# Designing a minibinder for a RiboL-PSP-HEPN domain-containing protein

Our target is a RiboL-PSP-HEPN domain-containing protein from Flavobacteriaceae, or possibly one domain of it.

Target sequence: MEYIEKLKKYLTNIEGHLIHEHSEDNNSENVLFATAMQLSYSNEIGNKIASVILFHQTTIALMKKLIIRCNFLTQLLIFPNQLNFKKMKDDESYSAVFRTLENHISFLKKGKLISKIRDLNSLRTEIAHKMHNTDVDVYLNENTNNLQKRFDEIWSIYIESTRDLNKKINEAAKRDEVLKLIKNDE

Starting binder: MDKENAAKLIEWLARQAKDLLDLISDTIQDGKKNGNLEIAFILVDPDMVNQKGIFLKTIVKTYKKYFG

Structure prediction before any mutation:
Amino acid sequence: MEYIEKLKKYLTNIEGHLIHEHSEDNNSENVLFATAMQLSYSNEIGNKIASVILFHQTTIALMKKLIIRCNFLTQLLIFPNQLNFKKMKDDESYSAVFRTLENHISFLKKGKLISKIRDLNSLRTEIAHKMHNTDVDVYLNENTNNLQKRFDEIWSIYIESTRDLNKKINEAAKRDEVLKLIKNDE
Amino acid sequence: MDKENAAKLIEWLARQAKDLLDLISDTIQDGKKNGNLEIAFILVDPDMVNQKGIFLKTIVKTYKKYFG
């Protein structure tokens, strides 16, 4: 049995998903990010609000992808021991996803990423409060001057964090305990 | 959106597409270096490739709308 197939078989008995477990080609999350950035350049208040909402939804997806990598790295690091990671639902709440990532293992720039995502959620929450009481235009003009910068920073950190996790996973797969699985066969 | 902002959007999208390609390339190179090419292909998320495609499509649409 090939090394990778043996490792996959071992890990698939755990309630953690491998990175490739996508049920279908769904462009919706990928389109959200490009659309959010496009809307952020509009002068219309509804479009700026939509921009914040769509990018916030994107951050939920980004955090889920990081959690999956964290689960995979953890399994490699504790092998032959196992942990059962709860499968995240498609409709998992922001709070549940955020808390899961926040309490997970360390990786490059995790603290900065968490802080930037929290700041975006605070902006979204304040927009919801202002929609009924105050001139939302004034609030948004004061607080959305750098939407593109916010979106760019979160994405850039996500890319760096993903690169770091990928490197660590590659290294963890070379641990003697993991290699013994291949050498002992079966 | 005006032409100046459309140019900024195109530039941003191009930069993000490049960042995704660099991430894919680095992941594969790390896999080669560590003898773990199969793990490297697991780590290259199909959504990364798809996201790059969406960025490039958006560049073409934006260019046609504001500069074509």
């Amino acid at each position: 049995m090939e090394y990778i197939e043996k490792l996959k078989k071992y890990l698939t008995n755990i309630e953690g998903h491998l990175i490739h477990e996508h049920s279908e080609d769904n462009n919706s999350e990928n389109v959200l990010f490009a659309t959010a950035m496009q809307l952020s350049y509009s002068n219309e208040i509804g479009n700026k609000i939509a921009s914040v909402i769509l990018f916030h939804q994107t951050t939920i997806a980004l955090m889920k992808k990081l959690i999956i990598r964290c689960n995979f790295l953890t399994q490699l690091l504790i092998f032959p021991n196992q942990l059962n990671f709860k499968k995240m639902k498609d409709d998992e709440s922001y709070s549940a996803v955020f808390r899961t990532l926040e309490n997970h293992i360390s990786f490059l720039k995790k603290g900065k990423l968490i802080s930037k995502i929290r700041d975006l959620n605070s902006l979204r929450t304040e927009i919801a409060h202002k929609m009924h009481n105050t001139d939302v235009d004034v609030y948004l003009n004061e607080n959305t001057n750098n939407l593109q910068k916010r979106f760019d920073e979160i994405w850039s950190i996500y890319i760096e964090s993903t690169r770091d996790l990928n490197k660590k996973i590659n290294e963890a797969a070379k641990r003697d305990e993991v290699l013994k699985l291949i050498k002992n066969d079966e | 959106m005006d032409k100046e902002n459309a140019a900024k959007l195109i530039e941003w999208l191009a930069r993000q597409a490049k960042d995704l390609l660099d991430l894919i390339s680095d992941t594969i190179q790390d896999g080669k270096k560590n003898g773990n090419l199969e793990i490297a292909f697991i780590l290259v998320d199909p959504d990364m490739v798809n996201q790059k495609g969406i960025f490039l499509k958006t560049i073409v649409k934006t260019y046609k709308k504001y500069f074509g």

Every structure here is modelled, and each swap's effect is inferred from the predicted interface rather than measured.

## Round 1: K8L, L9Y and G31Y

We begin with three swaps in the binder's first helix, and predicted affinity decreases sharply. L8 keeps the old lysine's contact with target Y41. Y9, like the leucine, lies against target M37, Q38 and Y41, and adds a hydrogen bond to A34's backbone. Y31 engages target N170, which glycine only grazed. These contacts don't explain the drop, and we can't single out a swap. The starting design remains our reference.

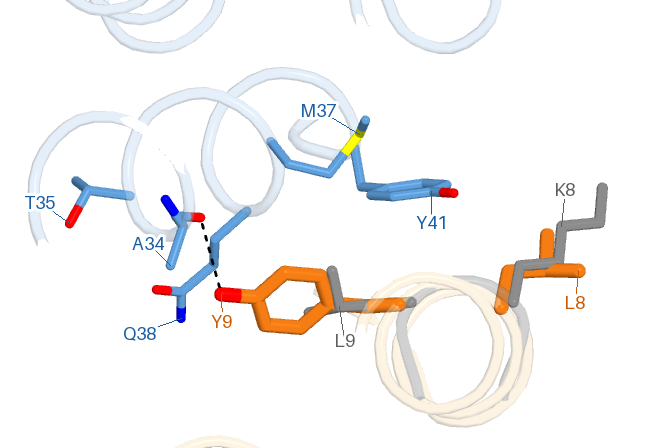
L9Y and K8L near target M37, Q38 and Y41, with old side chains gray, new ones orange and target residues blue. Throughout, dashed lines are the polar contacts of just the one model drawn; the discussion ignores those that don't recur across predictions.

## Round 2: L23R

Arginine here is strongly disfavored by the calculation. The first-helix leucine rests against target T162 and R163, whereas the variant cannot be placed reliably. A positive charge beside R163 is a plausible cause, so leucine stays.

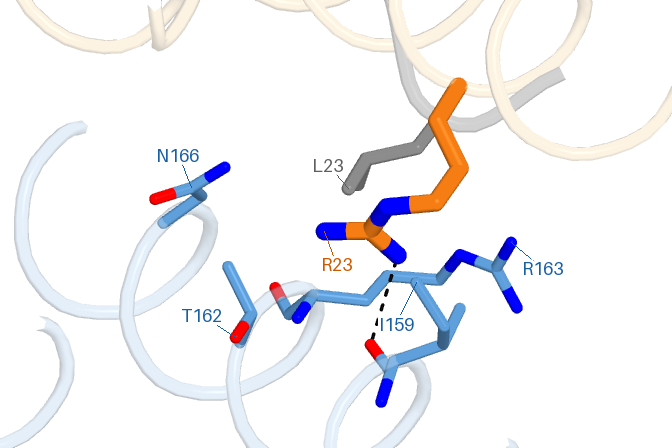
L23R with target I159, T162, R163 and N166.

## Round 3: T27N, V44S and Q51W

This trio ranks worse. In the first helix, N27 preserves threonine's hydrogen bond to target N166, while loop residue 44 loses its faint touch on target H20. In the third helix, tryptophan extends beyond glutamine's partner, target N30, to F33, L62, K65 and W155. That broader contact doesn't rescue the combination, and we keep the reference.

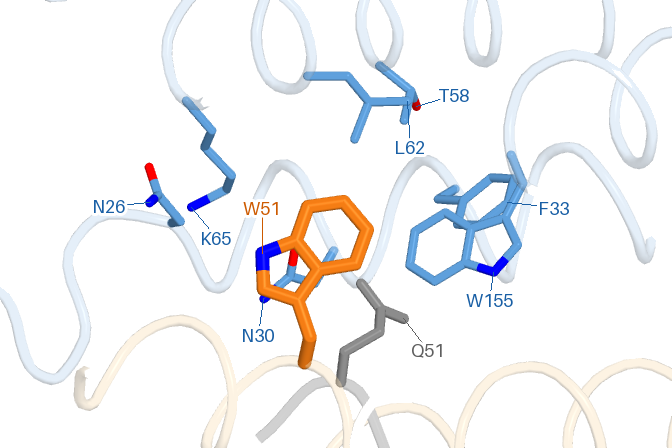
Q51W among target N30, F33, L62, K65 and W155.

## Round 4: D30H, V44I and Q51H

Predicted binding is essentially unchanged. The binder's first-helix H30 leans on target K167 and N170, which aspartate only brushed. I44 is as peripheral as valine, and H51, like glutamine, hydrogen-bonds to target N30. The extra packing brings no net gain, and nothing carries forward.

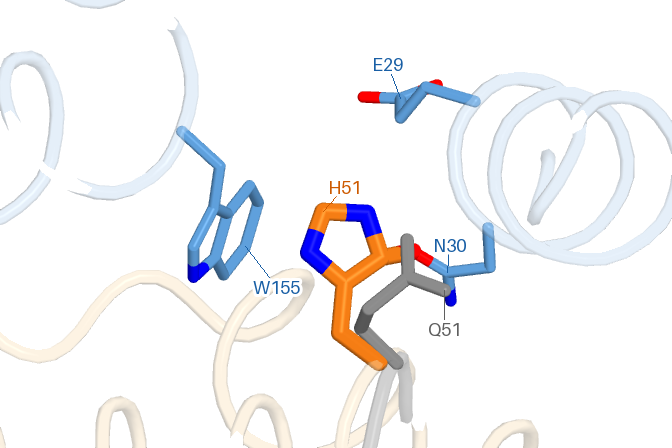
Q51H beside target E29, N30 and W155.

## Round 5: Q51L

On its own, leucine at 51 is predicted to be neutral. It gives up the hydrogen bond to target N30's backbone but stays against that residue and reaches W155. Nonpolar contact may compensate for the bond. We keep glutamine.

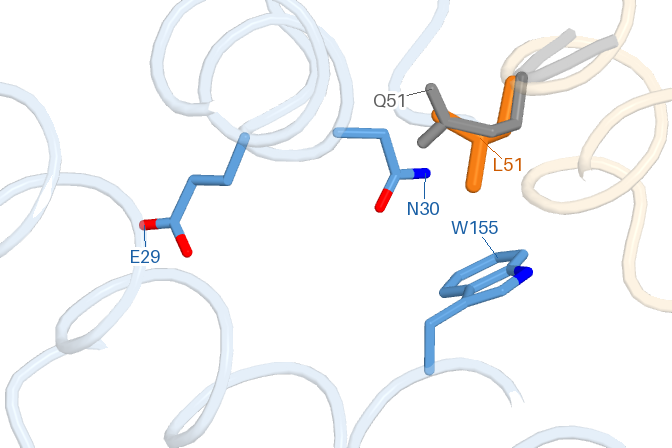
Q51L beside target E29, N30 and W155.

## Round 6: D26Y

With this first-helix swap, predicted affinity decreases. Aspartate forms a salt bridge with target R163, while tyrosine merely lies against it. The charge pair probably matters more than the ring's surface, so the binder keeps D26.

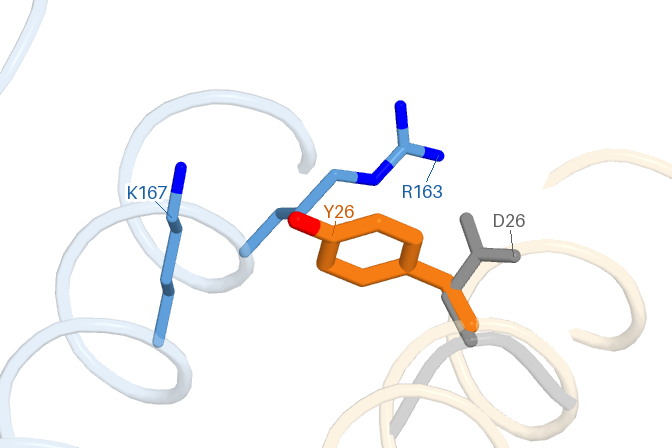
D26Y with target R163 and K167.

## Round 7: R15L, N34P and P46L

Together these rank far worse, and the modelled placement becomes uncertain. In the reference, binder R15 forms a salt bridge with target D152, N34 hydrogen-bonds to target K174, and P46 meets target H20. Leucine cannot keep that bridge, and proline might distort the first helix, but we can't apportion the blame. We discard all three.

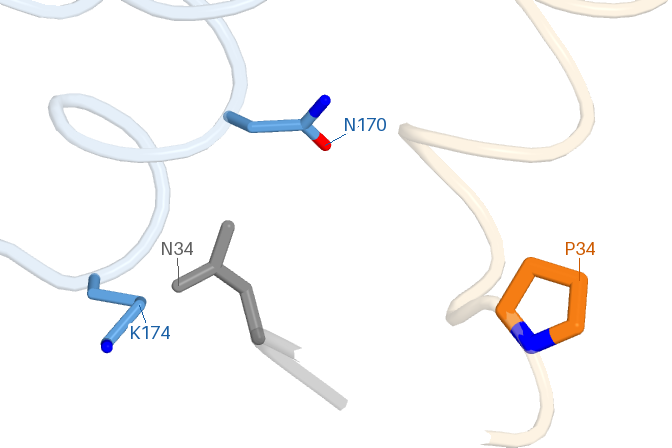
N34P near target N170 and K174, with the variant laid onto the earlier design's pose.

## Round 8: N36D

This loop swap is predicted to be deleterious. Asparagine only skims target Y3, N170, A173 and K174, and aspartate holds no lasting contact. Such light contacts leave the cause unclear. The reference stands.

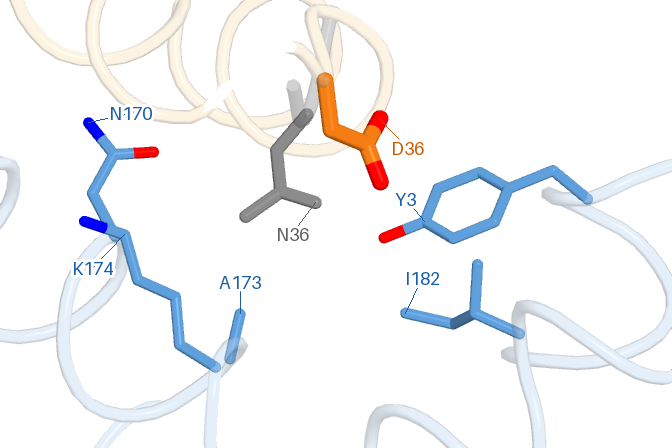
N36D near target Y3, N170, A173 and K174.

## Round 9: L9F

Back in the first helix, predicted binding is improved. Phenylalanine meets the same target residues as leucine, M37, Q38 and Y41, and its flat ring may cover them more fully. Elsewhere, binder I39 and I42 gain contact with target L7 and F72, respectively. Tyrosine in round 1 came with two other swaps, so we can't tell whether its hydroxyl matters. This is our new reference.

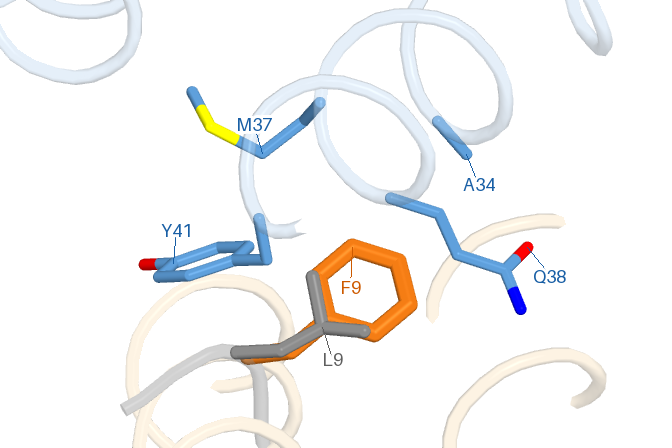
L9F against target A34, M37, Q38 and Y41.

## Round 10: Q16L

The calculation favors this swap. Further along the same helix, glutamine hydrogen-bonds to target D152 and W155, whereas leucine nestles against F33, M37 and W155. Binder W12 also trades target F33 for Y41 and Q148. A nonpolar side chain seems to suit this aromatic and methionine surface, even at the cost of hydrogen bonds. L16 joins F9 in the reference.

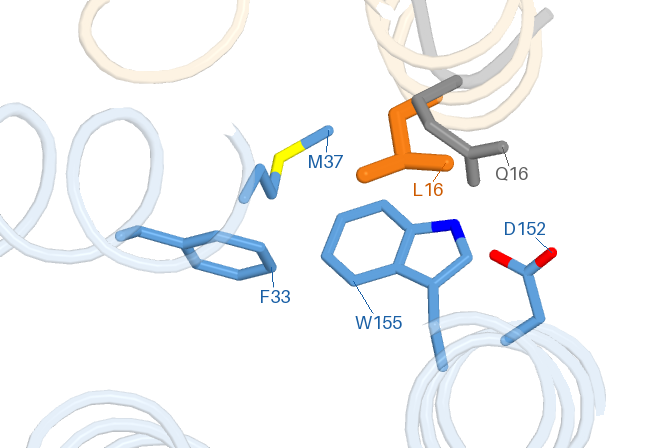
Q16L among target F33, M37, D152 and W155.

## Round 11: N5D

Predicted affinity holds steady. Near the start of the first helix, asparagine and aspartate both rest on target Y41. They are similar in shape, and the new charge finds no partner. We leave the reference alone.

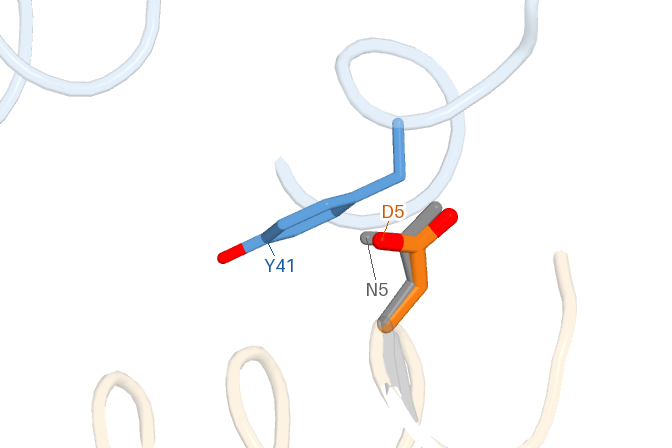
N5D beside target Y41.

## Round 12: F55W

Enlarging this third-helix ring ranks worse. Both side chains touch target F33 and W155, but the variant loses second-helix contacts with target Y3 and L7. Perhaps the larger ring shifts the binder's seating. Phenylalanine stays.

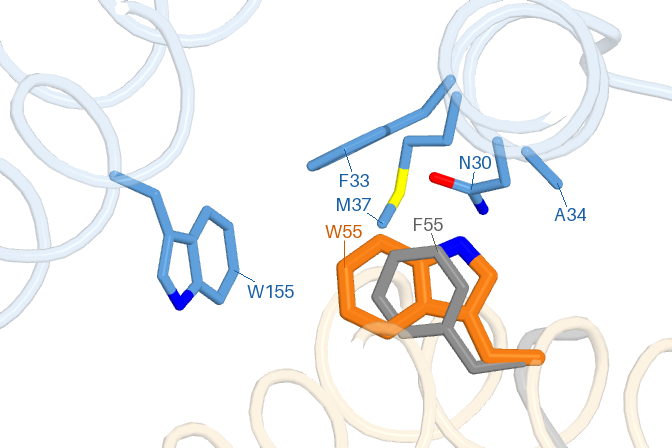
F55W with target F33, A34, M37 and W155.

## Round 13: D47S

Here the swap is predicted to be neutral. Early in the third helix, aspartate hydrogen-bonds to target N26 and N30 and pairs with K65. Serine simply sits against target S23 and N26, so this particular salt bridge appears dispensable. With no gain, we retain D47.

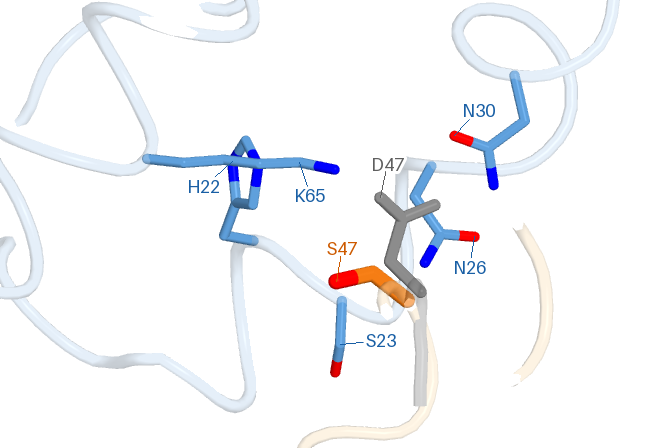
D47S near target S23, N26, N30 and K65.

## Round 14: I54K

Predicted binding is reduced. The third-helix isoleucine lies on target N30 and V31, while lysine leaves them and only grazes N27. A compact nonpolar side chain probably suits V31 better than a long, charged one. We keep the reference.

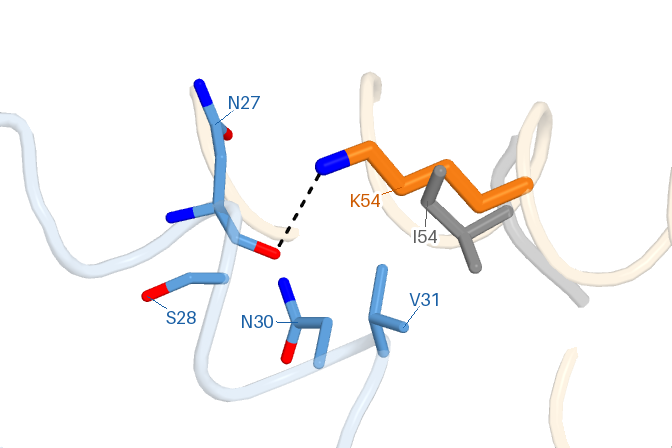
I54K near target N27, N30 and V31.

## Round 15: N5D, M48W and I54V

This combination is predicted to be beneficial. D5 stays on target Y41, and V54 preserves isoleucine's contacts with target N30 and V31. In the third helix, W48 settles against target R69 and T162, which methionine scarcely reached. Its broad ring is a tempting explanation, since N5D alone was neutral, but neither M48W nor I54V is tested separately. All three enter the reference.

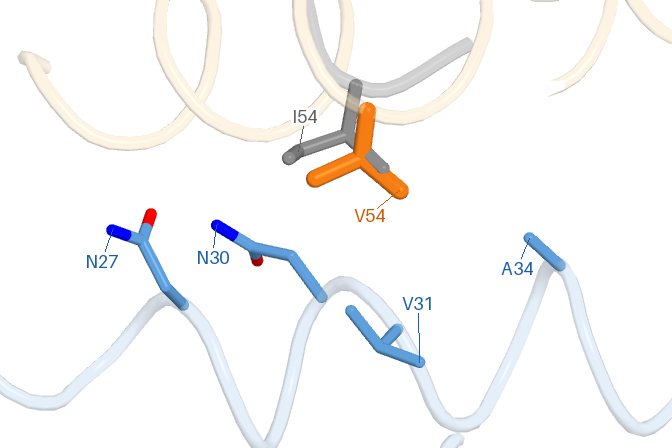
I54V with target N27, N30, V31 and A34.

## Round 16: D45Q

This swap is disfavored by the calculation. In the loop before the third helix, aspartate hydrogen-bonds to target H22 and forms a salt bridge with K65. Glutamine maintains neither, and binder D47 also loses its bond to target N30. The short, charged side chain likely anchors the loop, so we keep it.

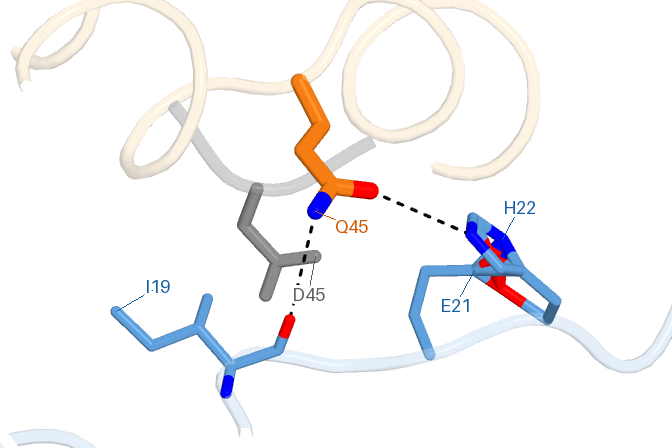
D45Q near target I19, E21 and H22, with the old binder laid onto the new pose.

## What this target wants from a binder

Our best design comes from round 15 and carries N5D, L9F, Q16L, M48W and I54V. It ranks far better than the start, and its interface is predicted with confidence.

Final binder: MDKEDAAKFIEWLARLAKDLLDLISDTIQDGKKNGNLEIAFILVDPDWVNQKGVFLKTIVKTYKKYFG

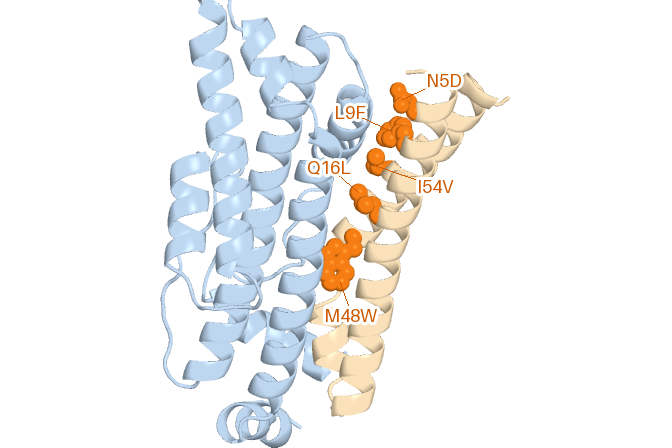
The whole final complex, with the target pale blue, the binder pale orange and side chains that differ from the start as orange spheres.

The predictions favor a nonpolar face along the binder's first helix: phenylalanine at 9 against target M37 and Y41, leucine at 16 against F33, M37 and W155, and leucine at 23 beside T162 and R163. Binder W12, L20, I42 and L43 also make up the modelled interface, though they are never varied.

In the third helix, the calculations favor a branched nonpolar residue at 54 and phenylalanine at 55. Tryptophan at 48 looks promising, with support only in combination. They also favor aspartates at binder positions 26 and 45, facing target R163 and K65, while positions 5, 47 and 51 tolerate some variation.

The swaps they advise against are positive charges at 23 or 54, aspartate at 36, a larger ring at 55, and uncharged replacements at 26 or 45.